Student: What is the target?

Tutor: It is a DUF2007 domain-containing protein from an Acidimicrobiia bacterium, possibly just one domain of it.

Student: These are the sequences I have.

Target: MSDDIVEIARYFNIIEGEVACAQLRAEGINAYLKTDNAGGVHPELNFTRGARLMVLAADEERATQIVEAE

Starting antibody Fv, numbered sequentially along each chain: VH: QVQLVQSGAEVKKPGASVKVSCKASGYNILKGGFHWVRQAPGQGLEWMGEIVPMLGAANYNEKFNTRVTMTRDTSTSTVYMELSSLRSEDTAVYYCVLDYYDDDDGISFYWGQGTTVTVSS VL: DIQLTQSPSFLSASVGDRVTITCSASTSINYVEWYQQKPGKAPKLLIYTTSNLQSGVPSRFSGSGSGTEFTLTISSLQPEDFATYYCHQYDNNPWTFGQGTKLEIK

The predicted pose of the binder on its target:
């Protein structure tokens, strides 16, 4: 089985995830930020999962280099 | 309010293909993930895979990887699941499920009404 | 694949009973969802992220657990609660569901 979508990073701060996602898109890489935390937008709630930065498998190496180089 | 409406029931012969549609209203499908889950008569629930419309790509359960294809049409807010080389054991109700995240409500799973596919010789 | 095993598979109970259904995962997971399904209907979400009650679901339903062991409890069974119940994990693909617990009238 070949998966077309891979997770390359995980952010506990959703704003950091949104910035990374926008950075990839600015470099021409399709990116999707998947949020797995129920109720995590309220300040009083514990943020226990985070946001997962997803890309196409074909972009994994390049996308990883972009987000890790910064 | 988010609503998922699936295409109608289908009767197919072994070896044929079926394509089930799932139209989302009240929701920008580029913001979410869509899953397909099936249930054979009297049986439990089986995940078939997911499509992420923003990426235009899908991950499939390996049991179906060579027979299932998921696509989307953003202009009609619709996702599709196509199952090929049908067998009698593919007789089931097929559900689309939206993996919905809302800043106020968190993660929620919205289910379509189901599409019955019957495969009979 | 993460296997979810429910116990019991079948349960016969009376209106007013306290019912507990367990879900055991083959490896540690973060959360389970609990669904109720009646014949001919799509599954209905009852409990999300292990212990949170979905909007519109009666408070007699509750969930708890962590790691590999999770429970759904109905504190005082009502006539409309006779259904099949499923636990569900989405931590890892593939999604997996428990085999179901059919709750019948005694």
């Amino acid at each position: 089985m070949s998966d077309d979508i891979v997770e390359i990073a995980r952010y506990f701060n959703i704003i950091e995830g949104e910035v990374a996602c926008a950075q990839l898109r600015a470099e021409g890489i399709n990116a999707y930020l998947k949020t797995d935390n129920a109720g995590g937008v309220h300040p009083e709630l514990n943020f226990t999962r985070g946001a997962r930065l997803m890309v196409l498998a074909a972009d994994e190496e390049r996308a990883t280099q972009i987000v890790e180089a910064e | 309010q988010v609503q998922l409406v699936q295409s109608g029931a289908e009767v197919k012969k072994p070896g044929a293909s079926v394509k089930v549609s799932c139209k989302a209203s009240g929701y920008n499908i580029l913001k979410g993930g869509f899953h397909w889950v099936r249930q054979a008569p009297g049986q439990g629930l089986e995940w078939m895979g997911e499509i992420v419309p923003m990426l235009g790509a899908a991950n499939y359960n390996e049991k179906f990887n060579t027979r299932v294809t998921m696509t989307r049409d953003t202009s009609t807010s619709t996702v599709y699941m196509e199952l090929s080389s049908l067998r009698s054991e593919d007789t089931a109700v097929y559900y689309c499920v939206l993996d919905y995240y809302d800043d106020d409500d968190g993660i929620s799973f919205y289910w379509g009404q189901g599409t019955t596919v019957t495969v009979s010789s | 694949d993460i296997q979810l095993t429910q116990s019991p598979s079948f349960l016969s109970a009376s209106v007013g009973d306290r019912v507990t259904i367990t879900c055991s995962a083959s490896t540690s997971i973060n959360y389970v969802e609990w669904y109720q399904q009646k014949p001919g209907k799509a599954p209905k979400l009852l409990i999300y992220t292990t212990s949170n009650l979905q909007s519109g679901v009666p408070s007699r339903f509750s969930g708890s657990g962590s790691g590999t062991e999770f429970t759904l409890t109905i504190s005082s069974l009502q006539p409309e609660d006779f259904a099949t119940y499923y636990c569900h994990q989405y931590d890892n693909n593939p999604w997996t569901f428990g085999q179901g617990t059919k709750l019948e009238i005694k």

Where is the site?

Tutor: It covers the target's strand residues Ile5, Tyr32, Lys34 and Met54 to Leu56, and loop residues including Asn30, Ala31, Thr35 to Ala38, Thr48 and Arg49. None of these antibodies has been made or assayed, so all structures and binding effects are predictions. Each trial is compared with the baseline, the best design so far.

Student: What does heavy-chain G33S+D103Y do?

Tutor: It outperforms the start in silico and becomes the baseline. In CDR-H1, Gly33 only grazes target Tyr32, whereas Ser33 packs against it, makes a backbone hydrogen bond with it and hydrogen-bonds to target Lys34. In CDR-H3, Tyr103 brushes target Gly40 and Val41, little more than aspartate does. Elsewhere, heavy-chain Ser108 gains a hydrogen bond to target Asn37, and light-chain Asp91 loses its salt bridge to target Arg49. The serine at 33 looks the likelier contributor, but neither change is tried alone.

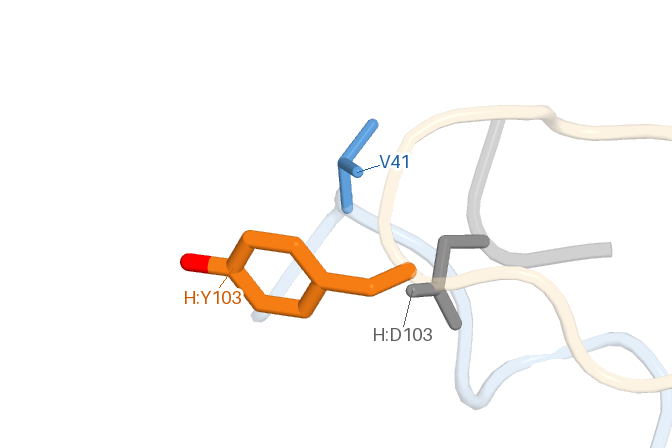
Heavy-chain D103Y beside target Val41, with the old side chain gray, the new one orange and the target's residues blue. Here and below, any dashes link polar atoms that lie close in one sampled model; the discussion ignores those that don't recur across predictions.

Student: And heavy-chain M54L+D99I?

Tutor: Predicted affinity is far lower, and no reliable complex emerges. In the baseline, Met54 in CDR-H2 rests on target Tyr32, and Asp99 in CDR-H3 forms a salt bridge with target Lys34. Isoleucine cannot pair with that charge, a plausible cause, though the branched leucine may also fit poorly.

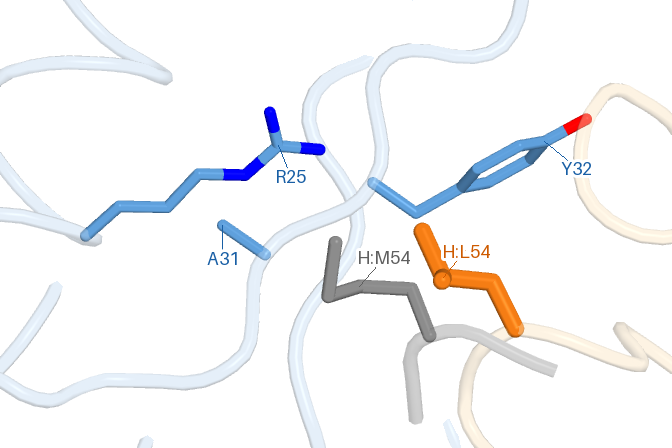
Heavy-chain M54L with target Arg25, Ala31 and Tyr32.

Student: How about heavy-chain L30D with light-chain N30R+D91Y?

Tutor: This ranks worse. Heavy-chain position 30 skims target Tyr32 either way. Light-chain Arg30 in CDR-L1 packs on target Phe12, where asparagine lightly touches Thr48 and Arg49. In CDR-L3, Tyr91 leans on target Arg49, trading the backbone hydrogen bond there for one with target Arg10. Heavy-chain Asp99 also gains a salt bridge to target Arg49, so the contacts offer no clear reason for the drop.

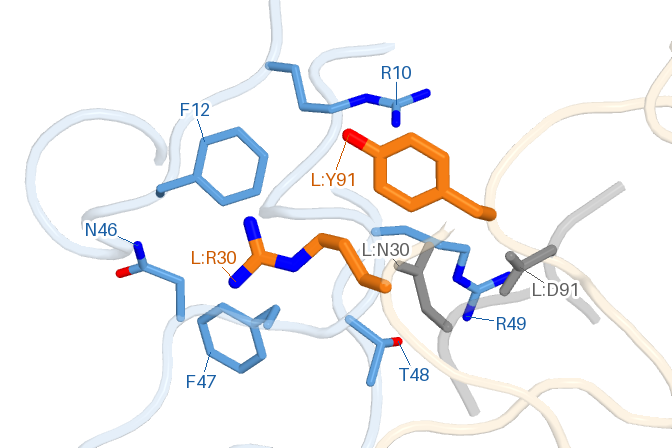
Light-chain D91Y and N30R among target residues including Arg10, Phe12, Thr48 and Arg49.

Student: What comes of heavy-chain D104M+S108D?

Tutor: The ranking is essentially unchanged, so the baseline stays. Both sit in CDR-H3, where position 104 has no lasting target contact before or after. Asp108 gives up serine's packing and hydrogen bond with target Asn37, which suggests that contact is dispensable.

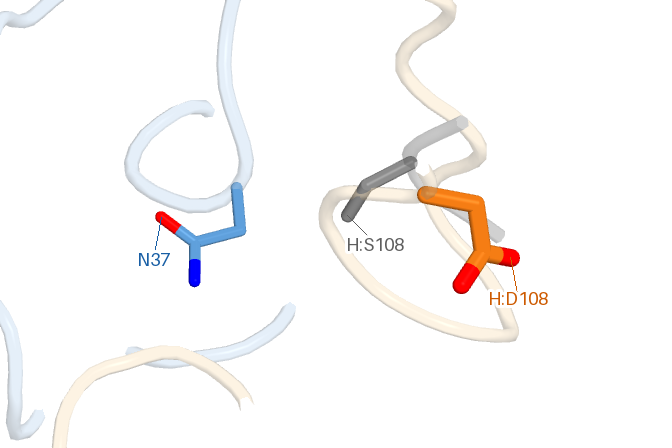
Heavy-chain S108D near target Asn37.

Student: What about heavy-chain E50D with light-chain Y31R?

Tutor: The pair underperforms in silico. Glu50 in CDR-H2 forms a salt bridge with target Lys34, which aspartate, a carbon shorter, apparently cannot reach. Tyr31 in CDR-L1 packs against target Ala38, Thr48 and Arg49. Arginine keeps its hydrogen bond to Thr48 and adds a salt bridge to target Asp36, but loses the packing and brings positive charge close to Arg49. Heavy-chain Ser33 and Ser108 also lose their hydrogen bonds to target Lys34 and Asn37. Either change could be responsible.

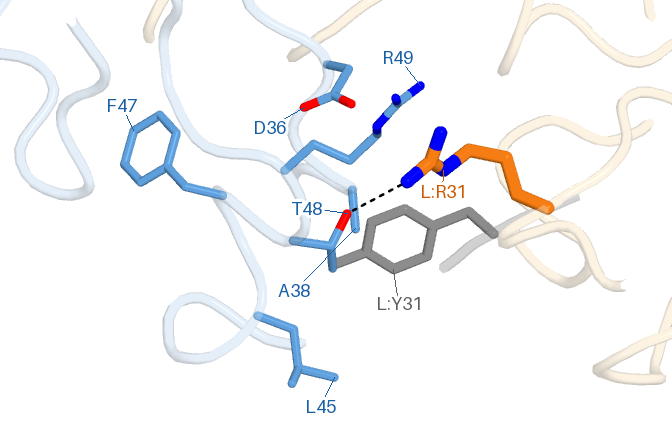
Light-chain Y31R with target residues including Asp36, Ala38, Thr48 and Arg49.

Student: How does heavy-chain L55F+S108D with light-chain Y48P fare?

Tutor: Its predicted affinity is lower. Leu55 in CDR-H2 nestles against a largely nonpolar target patch of Ile5, Asn30, Ala31, Tyr32, Met54 and Val55. Phenylalanine keeps these contacts and reaches target Leu56, while heavy-chain Ser33 loses its bond to target Lys34. Asp108 and the framework Pro48 both let go of target Asn37. Since S108D appears earlier without penalty, suspicion falls on the bulkier ring or on proline distorting the framework.

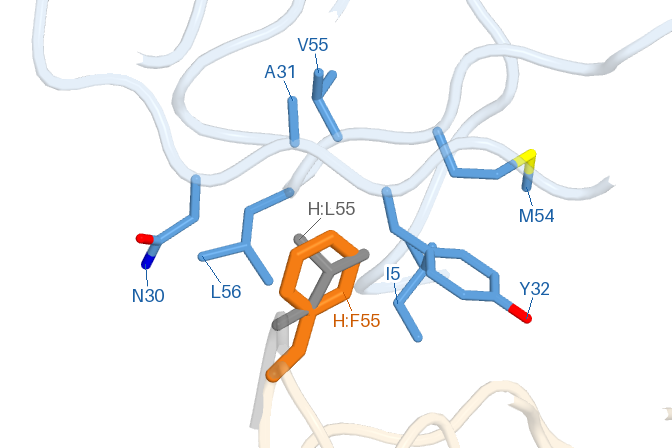
Heavy-chain L55F against target Ile5, Asn30 to Tyr32 and Met54 to Leu56.

Student: And light-chain N92S by itself?

Tutor: It ranks level with the baseline and is not kept. Neither residue at this CDR-L3 position engages the target steadily. Heavy-chain Ser108 loses its bond to target Asn37, again at no evident cost.

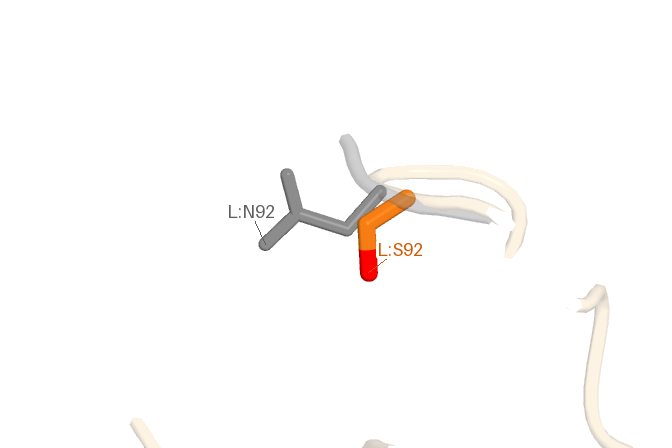
Light-chain N92S, with no target residue close enough to draw.

Student: What happens with heavy-chain D104I and light-chain E33T?

Tutor: Predicted affinity hardly moves, and the baseline stands. Ile104 just grazes target Gly40, where aspartate has no steady contact, and position 33 in CDR-L1 stays out of contact. Heavy-chain Tyr60 picks up target Met1, while heavy-chain Ser33 and Ser108 lose their bonds to target Lys34 and Asn37. Even that Ser33 bond seems not to be essential.

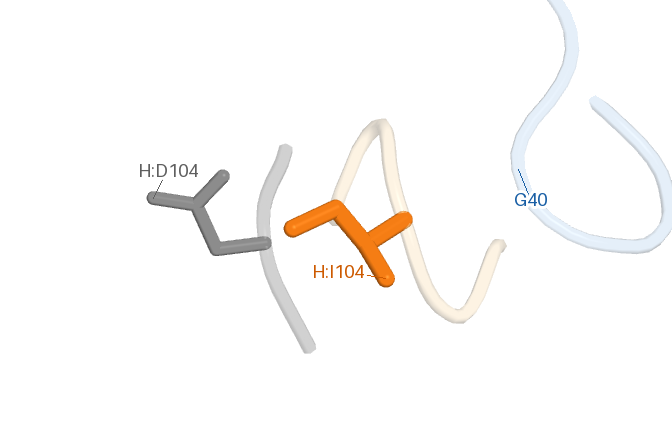
Heavy-chain D104I near target Gly40, with the old binder laid onto the new pose.

Student: What does heavy-chain F109S do?

Tutor: The design ranks worse, although this CDR-H3 position has no steady target contact with either residue. Neighboring Ser108 loses its bond to target Asn37, but so it does in neutral trials, so contacts do not explain this. Perhaps the aromatic ring supports the loop from within the antibody.

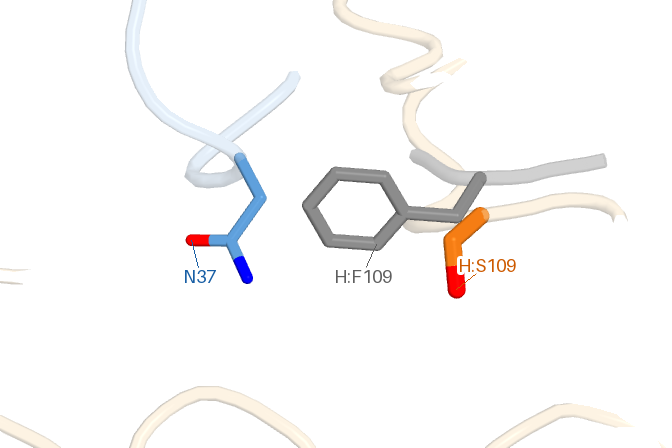
Heavy-chain F109S with target Asn37.

Student: And light-chain N30L+T49R?

Tutor: It performs about the same in silico and is set aside. Leu30 turns asparagine's glancing touch on target Thr48 and Arg49 into packing, and the new arginine in CDR-L2 rests on target Ala38 as threonine does. Light-chain Asp91 regains its salt bridge to target Arg49. Added contacts need not improve a design.

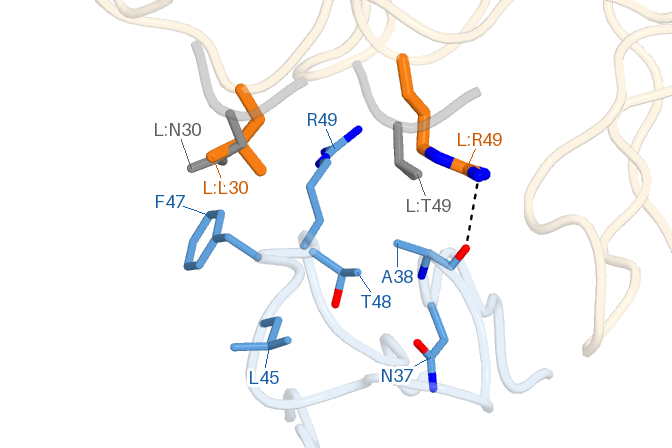
Light-chain T49R and N30L with target residues including Ala38, Thr48 and Arg49.

Student: How about heavy-chain G32Y+V52S+L55W?

Tutor: It ranks far worse, with no trustworthy pose to inspect. In the baseline, Gly32 in CDR-H1 lies just beside target Tyr32, and Val52 in CDR-H2 packs on target Ile5 and Tyr32 alongside Leu55. Large rings at 32 and 55 may crowd this surface, while serine removes nonpolar packing, but their effects cannot be separated.

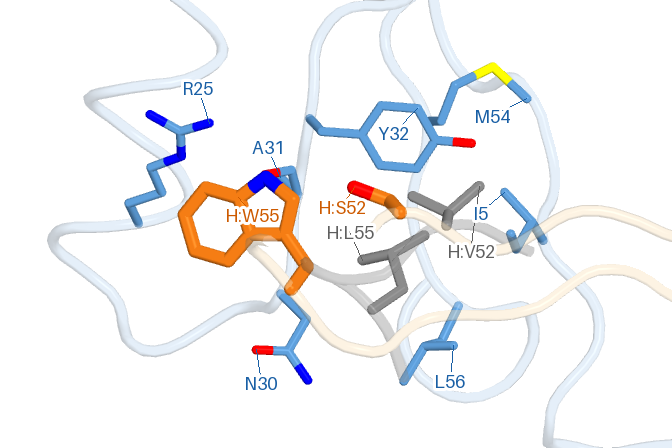
Heavy-chain L55W and V52S with target residues including Ile5, Tyr32 and Met54.

Student: What of heavy-chain G32L+L55V+Y103W?

Tutor: It underperforms severely in silico, and its placement is again uncertain. Valine may be too short for the patch Leu55 fills, leucine may not fit where Gly32 borders target Tyr32, and tryptophan enlarges a residue that only skims target Gly40 and Val41. This trial and the previous one both replace Gly32 and Leu55, which points to those positions without convicting either.

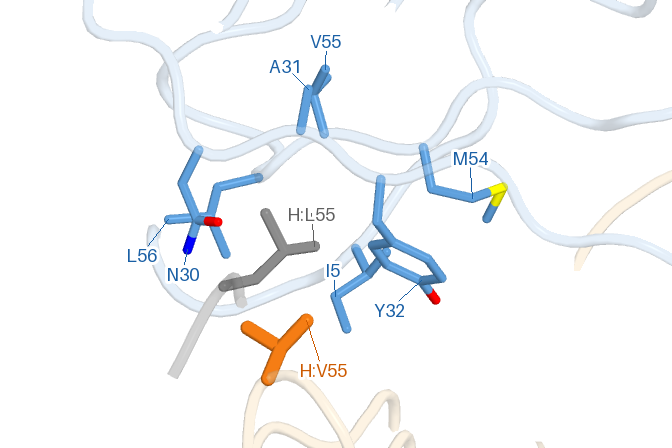
Heavy-chain L55V against target Ile5, Asn30 to Tyr32 and Met54 to Leu56.

Student: What does heavy-chain I107V with light-chain D91E+N93D give?

Tutor: Predicted affinity is higher, making this the new baseline. In CDR-H3, the smaller Val107 packs on target Asp36, where the baseline's isoleucine has no steady contact. Glu91 only brushes target Arg49 in this model, without aspartate's backbone hydrogen bond, and position 93 in CDR-L3 remains out of contact. Heavy-chain Ser108 loses its bond to target Asn37. Valine's fit may help, as may extra negative charge in a loop near Arg49, but the credit is shared.

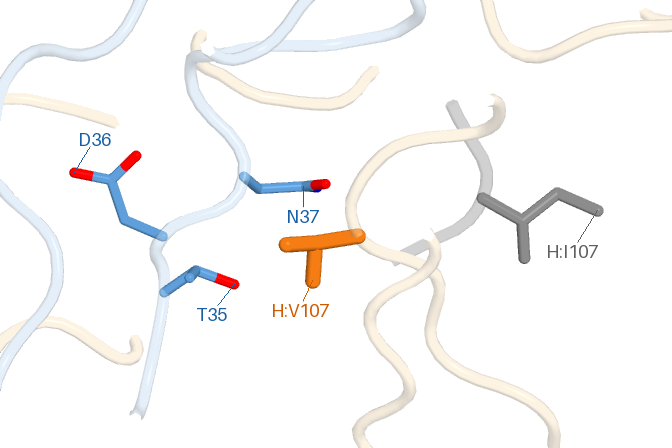
Heavy-chain I107V with target Thr35, Asp36 and Asn37, the old binder laid onto the new pose.

Student: And heavy-chain K31D?

Tutor: It ranks better and is carried forward. Lysine and aspartate at this CDR-H1 position both make only passing contact with target Tyr32. The gain belongs to this charge-reversing change alone, yet the contacts do not reveal why.

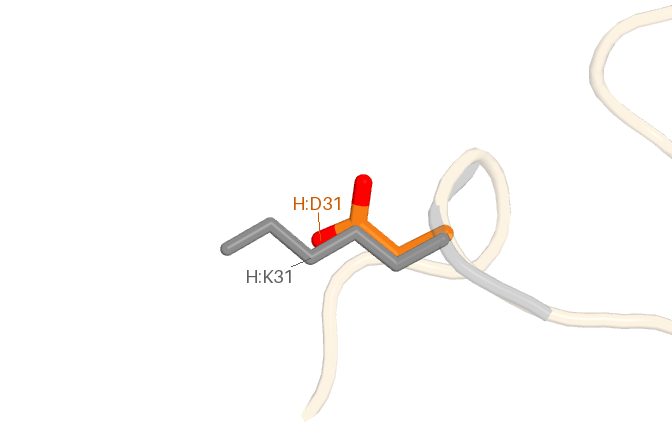
Heavy-chain K31D, with no target residue near enough to be drawn.

Student: How does heavy-chain D99E with light-chain N52K do?

Tutor: Predicted affinity is about equal, so the baseline holds. Glu99 preserves the salt bridge to target Lys34, suggesting either acid can serve here. In CDR-L2, Lys52 swaps asparagine's hydrogen bond to target His42 for packing on Val41. Light-chain Thr49 and Tyr90 gain contact with target Asn37, while heavy-chain Ser33 loses its bond to Lys34.

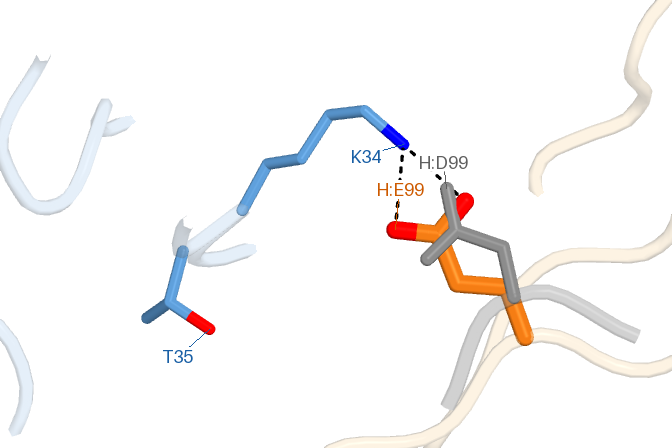
Heavy-chain D99E with target Lys34 and Thr35.

Student: Which design is best overall?

Tutor: The one with heavy-chain K31D+G33S+D103Y+I107V and light-chain D91E+N93D. It ranks far better than the start, with moderate confidence in its predicted interface.

Its sequence: VH: QVQLVQSGAEVKKPGASVKVSCKASGYNILDGSFHWVRQAPGQGLEWMGEIVPMLGAANYNEKFNTRVTMTRDTSTSTVYMELSSLRSEDTAVYYCVLDYYDYDDGVSFYWGQGTTVTVSS VL: DIQLTQSPSFLSASVGDRVTITCSASTSINYVEWYQQKPGKAPKLLIYTTSNLQSGVPSRFSGSGSGTEFTLTISSLQPEDFATYYCHQYENDPWTFGQGTKLEIK

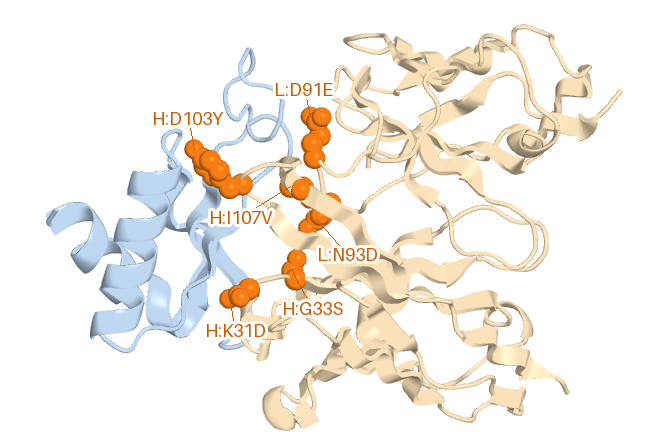
The whole final complex, with the target pale blue, the binder pale orange and side chains that differ from the start as orange spheres.

Student: So what does this target want from a binder?

Tutor: The predictions favor acids around target Lys34: a long glutamate at heavy-chain 50 and either acid at 99, with a small polar serine at 33 beside target Tyr32. They favor medium nonpolar side chains, heavy-chain Val52 and Leu55, on the patch around target Ile5 and Tyr32. Along the target's loops, the best model places heavy-chain Tyr101 on Thr35 and Val107 on Asp36, with light-chain Tyr31 on Leu45 and Thr48, and Tyr90 and Glu91 on Arg49.

Single changes support aspartate over lysine at heavy-chain 31 and phenylalanine over serine at 109. The other warnings are less certain because they come from combined changes: avoid shortening heavy-chain Glu50, removing the charge at 99, enlarging Gly32, resizing Leu55, or placing positive charge beside target Arg49.